The target is a DUF5678 domain-containing protein from Candidatus Marsarchaeota group 2, and the sequence used may be one domain of it: MKKNILIRGVDVGVYRSAKAAASLRGITLGEAVNQALSEWVKRVEPLTLEREVEQNLEFIRSSWDDLIKYKGKIVVVAQQKLQGVFEHFEEARRVASRFRVAHTFLVDRKPMEKVIELGPEMEVR
The binder is a 66-residue miniprotein, which started out as: MPTIRLRIFYNNDDEDDYSYANIFIFLTLPDGSERLAEKVNVKTKEELDEVIERAKRLLKELERRQ

Here is the predicted structure of the unmutated complex.
Amino acid sequence: MKKNILIRGVDVGVYRSAKAAASLRGITLGEAVNQALSEWVKRVEPLTLEREVEQNLEFIRSSWDDLIKYKGKIVVVAQQKLQGVFEHFEEARRVASRFRVAHTFLVDRKPMEKVIELGPEMEVR
Amino acid sequence: MPTIRLRIFYNNDDEDDYSYANIFIFLTLPDGSERLAEKVNVKTKEELDEVIERAKRLLKELERRQ
């Protein structure tokens, strides 16, 4: 589904160049803008998501003296905030599902991170 | 070549106790772009192993499309 939108403050030189380039490629200016926005979203979204994961972990680590008070309970951290404290994992999971990035864990020991990378093995020929 | 990166957050350093681990699965595509393919919570090592196996299958399928 496509929408008509109004964008203000576009540099006239950039606009003219984009329009000319689109014409040479046989596409509309709208198609060119859609491609550009799609590429911009790709560049920022992965960085934003991974950064959000890192920021939540930093919040957990820096707030551990406060969080340990809930030892034995399950907490949800999202958007660099304690979003709730729960007796059961099911309750916590329901709240966590509201967020794009959420850390749900039983408060016992300070959380750790492990990274596993999966990729093609290099083969000698 | 596509790769998959799992970021696993857990609150125990005991290898036999994976109570309530968070797993973020990032996919790196052949063009170098990255995206979050999946976010899951697991309560046991068996559940963690299932997630890892699922990620391996996804990687294998992506490799076949090269």

The site on the target combines a strand, residues 112 to 118, with a neighboring strand, residues 103 to 107, and helical residues between Arg43 and Trp64. Phe89 and Arg93 sit at one edge, and the loop from Asp108 to Pro111 joins the two strands. The surface is mixed: greasy patches around Leu49, Val53 and Leu57 lie beside acidic Glu50, Glu54, Glu113 and Glu117.

The binder's first strand ran alongside the target's 112 to 118 strand, with backbone hydrogen bonds from Ile4, Leu6, Ile8 and Tyr10. Its second and third strands faced the target's helices and its other strand, and its helix touched Ile116 and Leu118. All of this, contacts and outcomes alike, was computed; none of it was measured in a lab.

Trial 1 made one mutation, Tyr10 to Asn, at the end of the binder's first strand. It was expected to reduce affinity, and the baseline stayed as it was. Tyr10 had paired through its backbone with the target's Met112 and rested its ring on the same residue. With Asn there, the model could not settle on a binding arrangement. A likely reason is that Asn is smaller and more polar, a poor substitute for an aromatic ring against methionine.

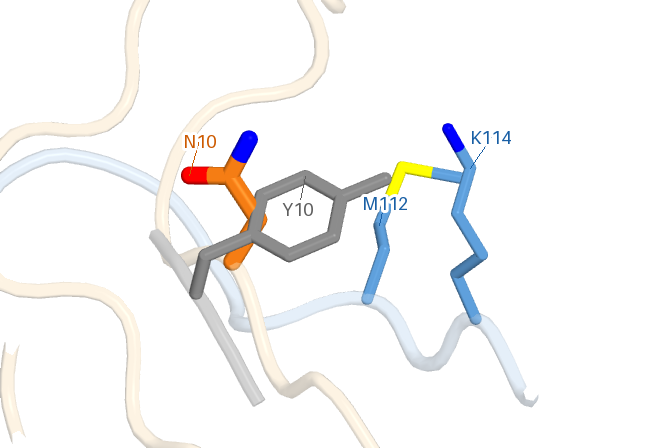
Tyr10 to Asn, with the old side chain in gray, the new one in orange and the target's Met112 and Lys114 in blue. Here and below, any dashes link polar atoms that lie close in one sampled model; a bond that most other predictions lack is treated as absent in the text.

Trial 2 changed Leu36 to Phe, on the binder's third strand. The mutation was expected to enhance affinity, and it joined the baseline. Leu36 had packed against the target's Leu49, yet Phe36 showed no lasting contact of its own. Elsewhere, the binder's Arg7 gained packing on the target's Glu54 and Glu113, while Arg5 lost its packing on Glu117. These contacts don't really explain the gain.

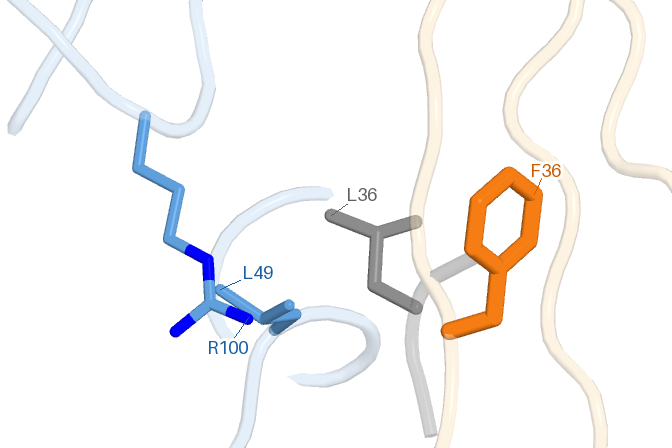
Leu36 to Phe, shown with the target's Leu49 and Arg100.

Trial 3 paired two mutations, Leu6 to Trp in the first strand and Ile52 to Trp in the helix. Together they were expected to reduce affinity by a wide margin, so the baseline held. Leu6 had paired with the backbone of the target's Ile116 and packed on Leu118, while Ile52 had packed on Ile116. The model lost its confident placement of the binder. Two much larger side chains may simply have been too big for this closely packed spot, though the trial can't say which one did the harm.

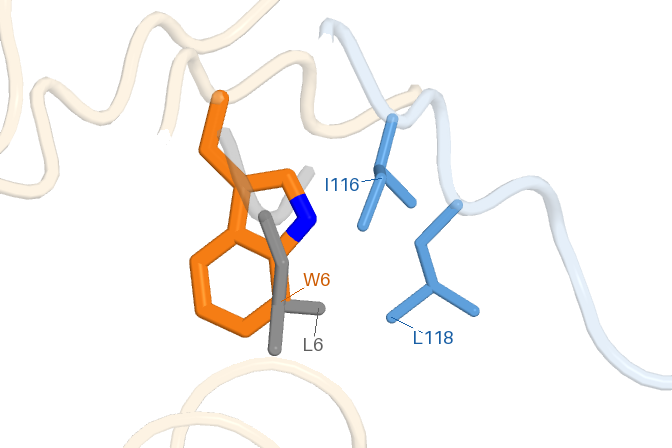
Leu6 to Trp, shown with the target's Ile116 and Leu118.

Trial 4 combined Asn11 to Thr, in the loop after the first strand, with Lys39 to Phe on the third strand. The pair was expected to enhance affinity and was carried forward. Asn11 had bonded to the backbone of the target's Leu106 and packed on Pro111. Thr11 kept the Leu106 bond, added one to the backbone of Asp108, paired through its own backbone with Arg109 and Lys110, and packed on Trp64, Phe105, Asp108 and Lys110. Lys39 gave up a hydrogen bond to Thr104, and Phe39 made only marginal contact with Ala102. The new contacts cluster around Thr11, which suggests, without proving, that it mattered more.

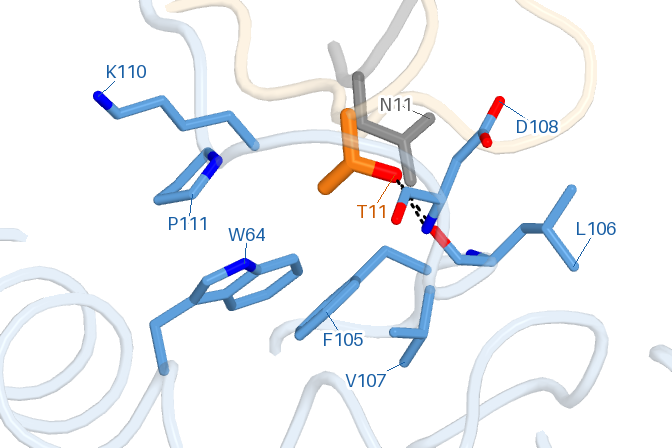
Asn11 to Thr, shown with the target's Trp64, Phe105, Leu106, Val107, Asp108, Lys110 and Pro111.

Trial 5 tested Arg7 to Tyr, in the middle of the first strand. It was expected to reduce affinity, and the baseline was kept. Arg7 had formed salt bridges with the target's Glu50, Glu54 and Glu113. Tyr7 offered hydrogen bonds to Glu50 and Glu54, and it packed more widely, reaching Val53, Leu57 and Val115. The extra packing apparently did not make up for losing a positive charge among three negative ones.

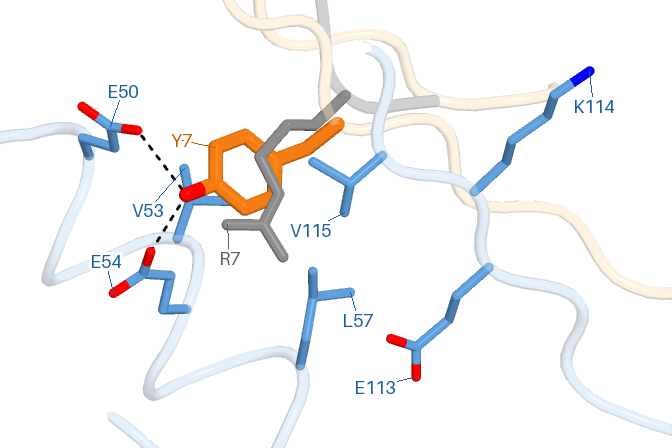
Arg7 to Tyr, shown with the target's Glu50, Val53, Glu54, Leu57, Glu113, Lys114 and Val115.

Trial 6 put glycine at two neighboring loop positions, Asn12 to Gly and Asp13 to Gly. A large drop followed: the pair was expected to reduce affinity strongly and was dropped. Asn12 had packed on the target's Asp108, and Asp13 had held Arg109 in a salt bridge. After the change, no reliable binding arrangement emerged. Glycine has no side chain to offer either partner, and the lost charge on Asp13 is a plausible part of the damage, but the two effects were not separated.

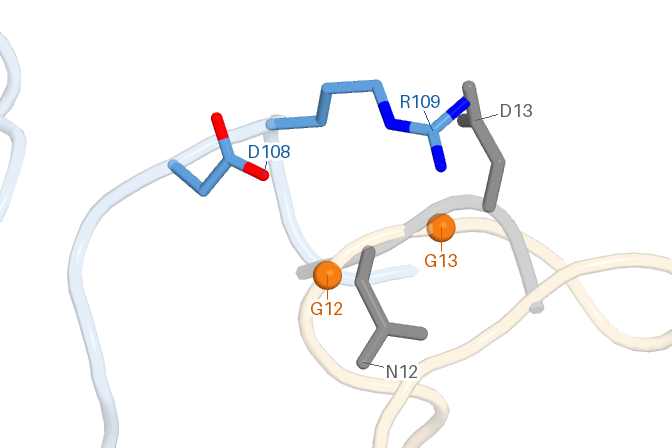
Asn12 to Gly and Asp13 to Gly, shown with the target's Asp108 and Arg109.

Trial 7 carried Phe9 to Leu, near the end of the first strand. This single mutation was expected to reduce affinity severely, so the baseline did not move. Phe9 had sat among the target's Leu57, Ile60, Phe105 and Pro111, a thoroughly greasy pocket. Leu9 is greasy too, yet the model no longer held the binder in place with confidence. The probable difference is size and aromaticity: leucine is smaller and has no ring to fill the space.

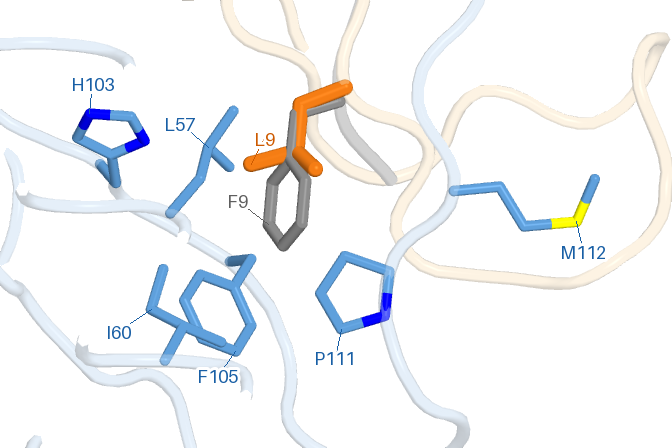
Phe9 to Leu, shown with the target's Leu57, Ile60, His103, Phe105, Pro111 and Met112.

Trial 8 joined Leu6 to Ile with Ala37 to Val, on the first and third strands. Reduced affinity was the expectation, and neither mutation was kept. Ile6 preserved both the backbone pairing with the target's Ile116 and the packing on Leu118, and position 37 touched nothing before or after. The losses lay elsewhere, including the salt bridge from the binder's Arg5 to the target's Glu117. The contacts at the mutated positions leave the result unexplained.

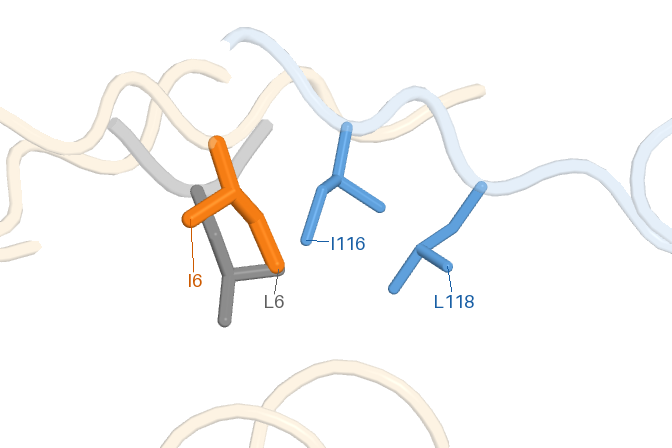
Leu6 to Ile, shown with the target's Ile116 and Leu118.

Trial 9 brought together Leu6 to Tyr and Glu34 to Met, the latter on the third strand. The pair was expected to reduce affinity by a large amount, leaving the baseline unchanged. Leu6 had its usual contacts with the target's Ile116 and Leu118. Glu34 had bonded to the backbone of Leu49 and Glu50, although its negative charge also lay close to that of Glu50. The double mutant gave no trustworthy placement. Tyrosine's greater bulk and its polar hydroxyl may have suited the greasy spot at position 6 poorly, but Met34 could share the blame.

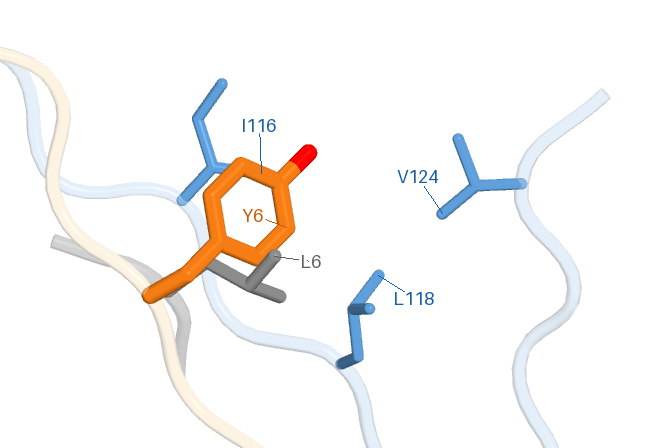
Leu6 to Tyr, shown with the target's Ile116, Leu118 and Val124.

Trial 10 made two small swaps, Thr3 to Ser at the start of the first strand and Asn22 to Ser on the second. They were expected to enhance affinity, and both entered the baseline. Residue 3 only grazed the target near Leu118 and Gly119 either way. Ser22 kept the side-chain hydrogen bond to the backbone of the target's Thr104 but gave up its packing on His103, which the binder's Phe9 now took up. Phe24 also gained packing on Ala102. With losses elsewhere as well, the contacts give no clear reason for the improvement.

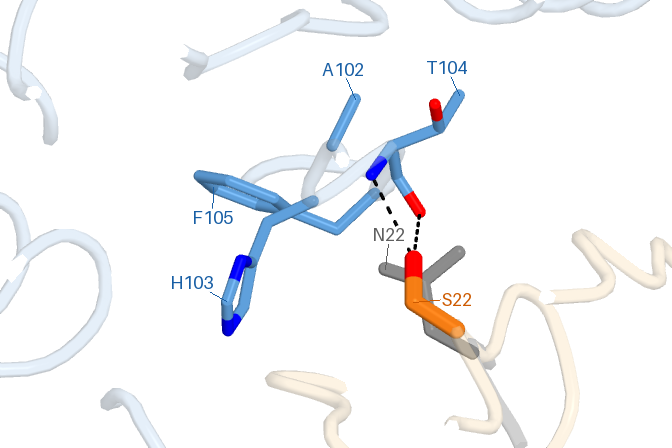
Asn22 to Ser, shown with the target's Ala102, His103, Thr104 and Phe105.

Trial 11 paired Arg7 to Glu with Asp14 to Tyr, a loop mutation. Affinity was expected to be reduced greatly, and the baseline stood. Arg7 had bridged the target's Glu50, Glu54 and Glu113. Glu7 instead met Arg93, in a model where the whole binder sat differently, and Tyr14 bonded to Asp108. Reversing the charge beside three glutamates would be expected to repel, which may be why the original arrangement was abandoned, though Tyr14 came along too.

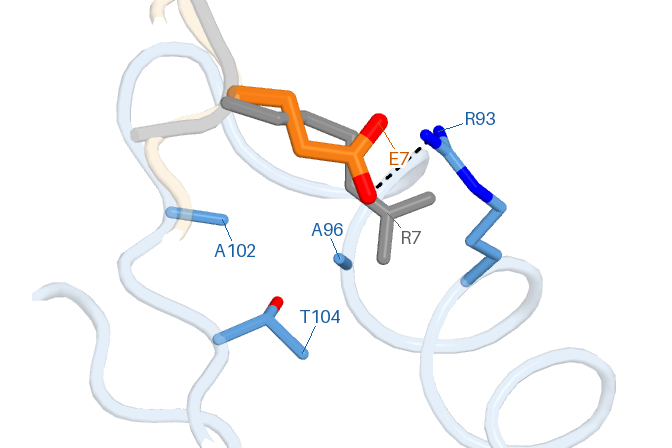
Arg7 to Glu, with the old binder laid onto the new pose, shown with the target's Arg93, Ala96, Ala102 and Thr104.

Trial 12 placed two acids in the interface, Arg7 to Glu and Phe26 to Glu, the second on the second strand. Here too a large reduction in affinity was expected, and the pair was discarded. Arg7 had the same three salt bridges to lose, and Phe26 had packed on the target's Pro46 and Glu50. No confident arrangement remained. Both mutations bring negative charge towards an acidic patch, a reasonable explanation for the pair as a whole.

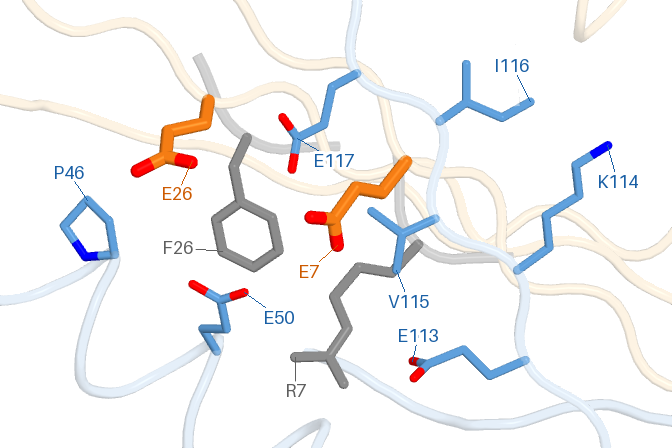
Arg7 to Glu and Phe26 to Glu, with the variant laid onto the earlier design's pose, shown with the target's Pro46, Glu50, Glu113, Lys114, Val115, Ile116 and Glu117.

Trial 13 changed only Leu6, this time to Val. The mutation was expected to reduce affinity and went no further. Val6 still paired through its backbone with the target's Ile116 but lost the packing on Leu118. Arg5 regained its salt bridge with Glu117, while the binder's Phe39 lost contact with Arg100 and Val101. The simplest reading is that valine is too short to fill leucine's place.

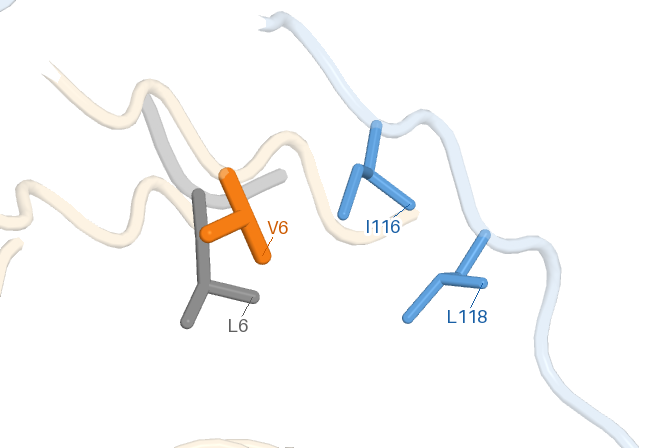
Leu6 to Val, shown with the target's Ile116 and Leu118.

Trial 14 combined Ala21 to Gln on the second strand with Lys43 to Glu in a loop. The two were expected to reduce affinity, so the baseline remained. Ala21 had merely brushed the target's Thr104, and Gln21 made no lasting contact. Lys43 had packed on Phe89, a contact Glu43 did not keep. The binder's Asn41 also lost a hydrogen bond to Thr104. Losing the lysine's packing may have contributed, but the trial doesn't isolate it.

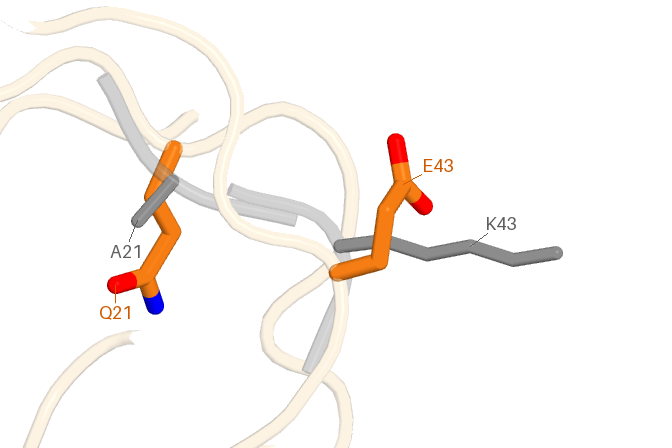
Lys43 to Glu and Ala21 to Gln, with the old binder laid onto the new pose and no target residue close enough to be drawn.

Trial 15 tried Ile4 to Thr on the first strand along with Phe26 to Tyr on the second. The outcome was a steep one: the pair was expected to reduce affinity far below the baseline, which was retained. Ile4 had paired through its backbone with the target's Leu118, and Phe26 had packed on Pro46 and Glu50. The model found no dependable placement for the double mutant. Each mutation adds a polar hydroxyl to a greasy position, which may be the common fault.

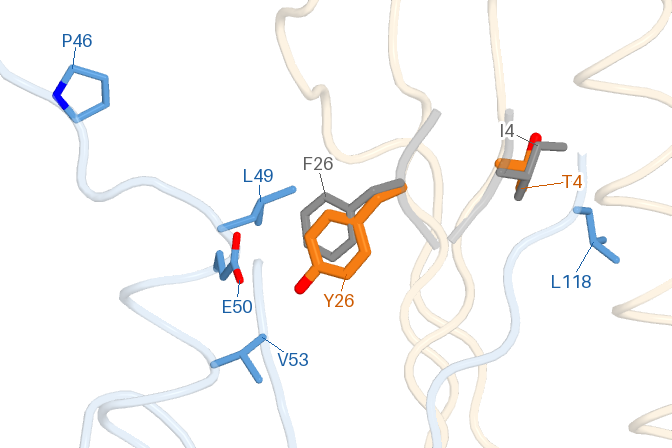
Phe26 to Tyr and Ile4 to Thr, shown with the target's Pro46, Leu49, Glu50, Val53 and Leu118.

Trial 16 coupled Phe24 to Ile, on the second strand, with Glu63 to Gln near the end of the helix. Affinity was expected to be reduced, and the baseline was left alone. Phe24 had packed on the target's Val53, Val101, Ala102 and His103; Ile24 kept only Val53. Residue 63 hardly met the target in either form. The smaller, ringless side chain at position 24 is the likelier cause, although the pair was never split.

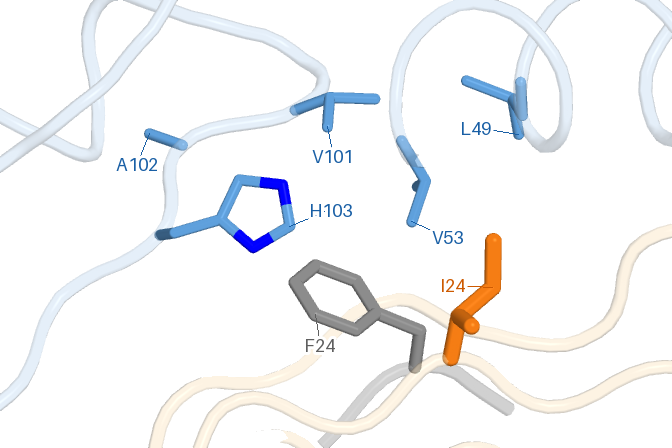
Phe24 to Ile, shown with the target's Leu49, Val53, Val101, Ala102 and His103.

Trial 17 returned to the loop with Asn12 to Phe. On its own, this mutation was expected to reduce affinity drastically, and it was not adopted. Asn12 had been only lightly in touch with the target's Asp108 and Met112, and Phe12 made equally light contact with Arg109. The neighboring Thr11 suffered more, losing its packing on Trp64 and its side-chain bonds to the backbone of Leu106 and Asp108. A bulky ring probably disturbed a loop that had fitted well.

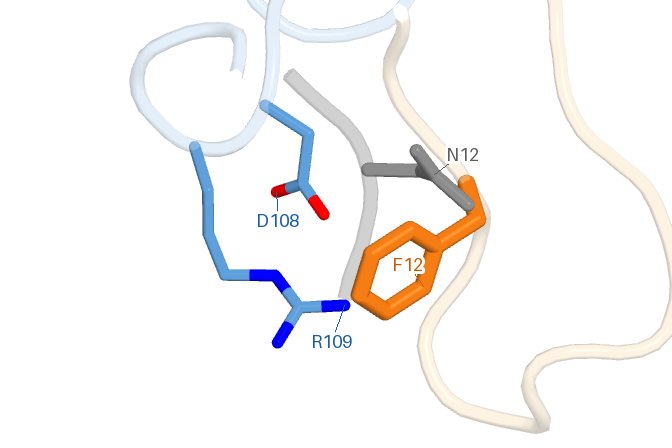
Asn12 to Phe, shown with the target's Asp108 and Arg109.

Trial 18 combined Ser22 to Asn, restoring the starting residue, with Glu34 to Lys on the third strand. The pair was expected to enhance affinity and became the baseline. Asn22 made the same bond to the backbone of the target's Thr104 as Ser22 had. Glu34 had packed on Pro46 with its charge uncomfortably near Glu50; Lys34 packed on Pro46 and Leu47. Replacing a negative charge with a positive one near Glu50 is the likeliest benefit. The shifts elsewhere say little, since much the same ones accompanied Leu6 to Val, which fared worse.

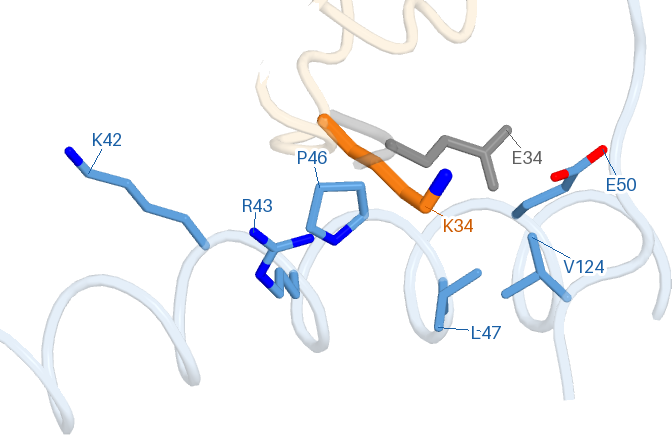
Glu34 to Lys, shown with the target's Lys42, Arg43, Pro46, Leu47, Glu50 and Val124.

The baseline after trial 18 was the best design overall, and its affinity was predicted to be far better than the starting design's. It differs from the start at five positions: Ser3, Thr11, Lys34, Phe36 and Phe39. Its full sequence is: MPSIRLRIFYTNDDEDDYSYANIFIFLTLPDGSKRFAEFVNVKTKEELDEVIERAKRLLKELERRQ

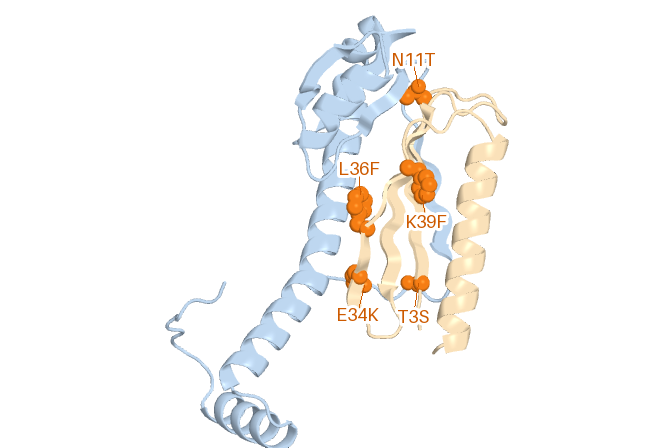
The whole final complex, with the target in pale blue, the binder in pale orange and the side chains that differ from the start as orange spheres.

What does this target want from a binder? The predictions favor a first strand that pairs with the target's 112 to 118 strand and carries the right side chain at each step. Position 6 wants leucine: valine alone did worse, and isoleucine, tyrosine and tryptophan did worse in company. Position 7 wants arginine, facing Glu50, Glu54 and Glu113; tyrosine fell short by itself, and glutamate failed in both pairs that included it. Position 9 wants the full ring of phenylalanine, and position 10 favors tyrosine over asparagine.

In the loop that follows, threonine at position 11 looks favorable, though it arrived together with Phe39. Position 12 is better small and polar than bulky, and an acid at position 13 suits the target's Arg109, though that position was tested only alongside its neighbor.

On the second strand, the predictions lean towards phenylalanine at positions 24 and 26, with the caution that both were tested only in pairs. Serine and asparagine both served at position 22, where each bonded to the backbone of Thr104. On the third strand, lysine at position 34 seems to suit the ground near Glu50 better than glutamate, and phenylalanine at position 36 helped for reasons the contacts don't show.

The things to avoid follow from this: negative charge facing the target's glutamates, polar groups or poorly sized side chains in the greasy spots, and bulk or paired glycines in the loop beside Asp108 and Arg109.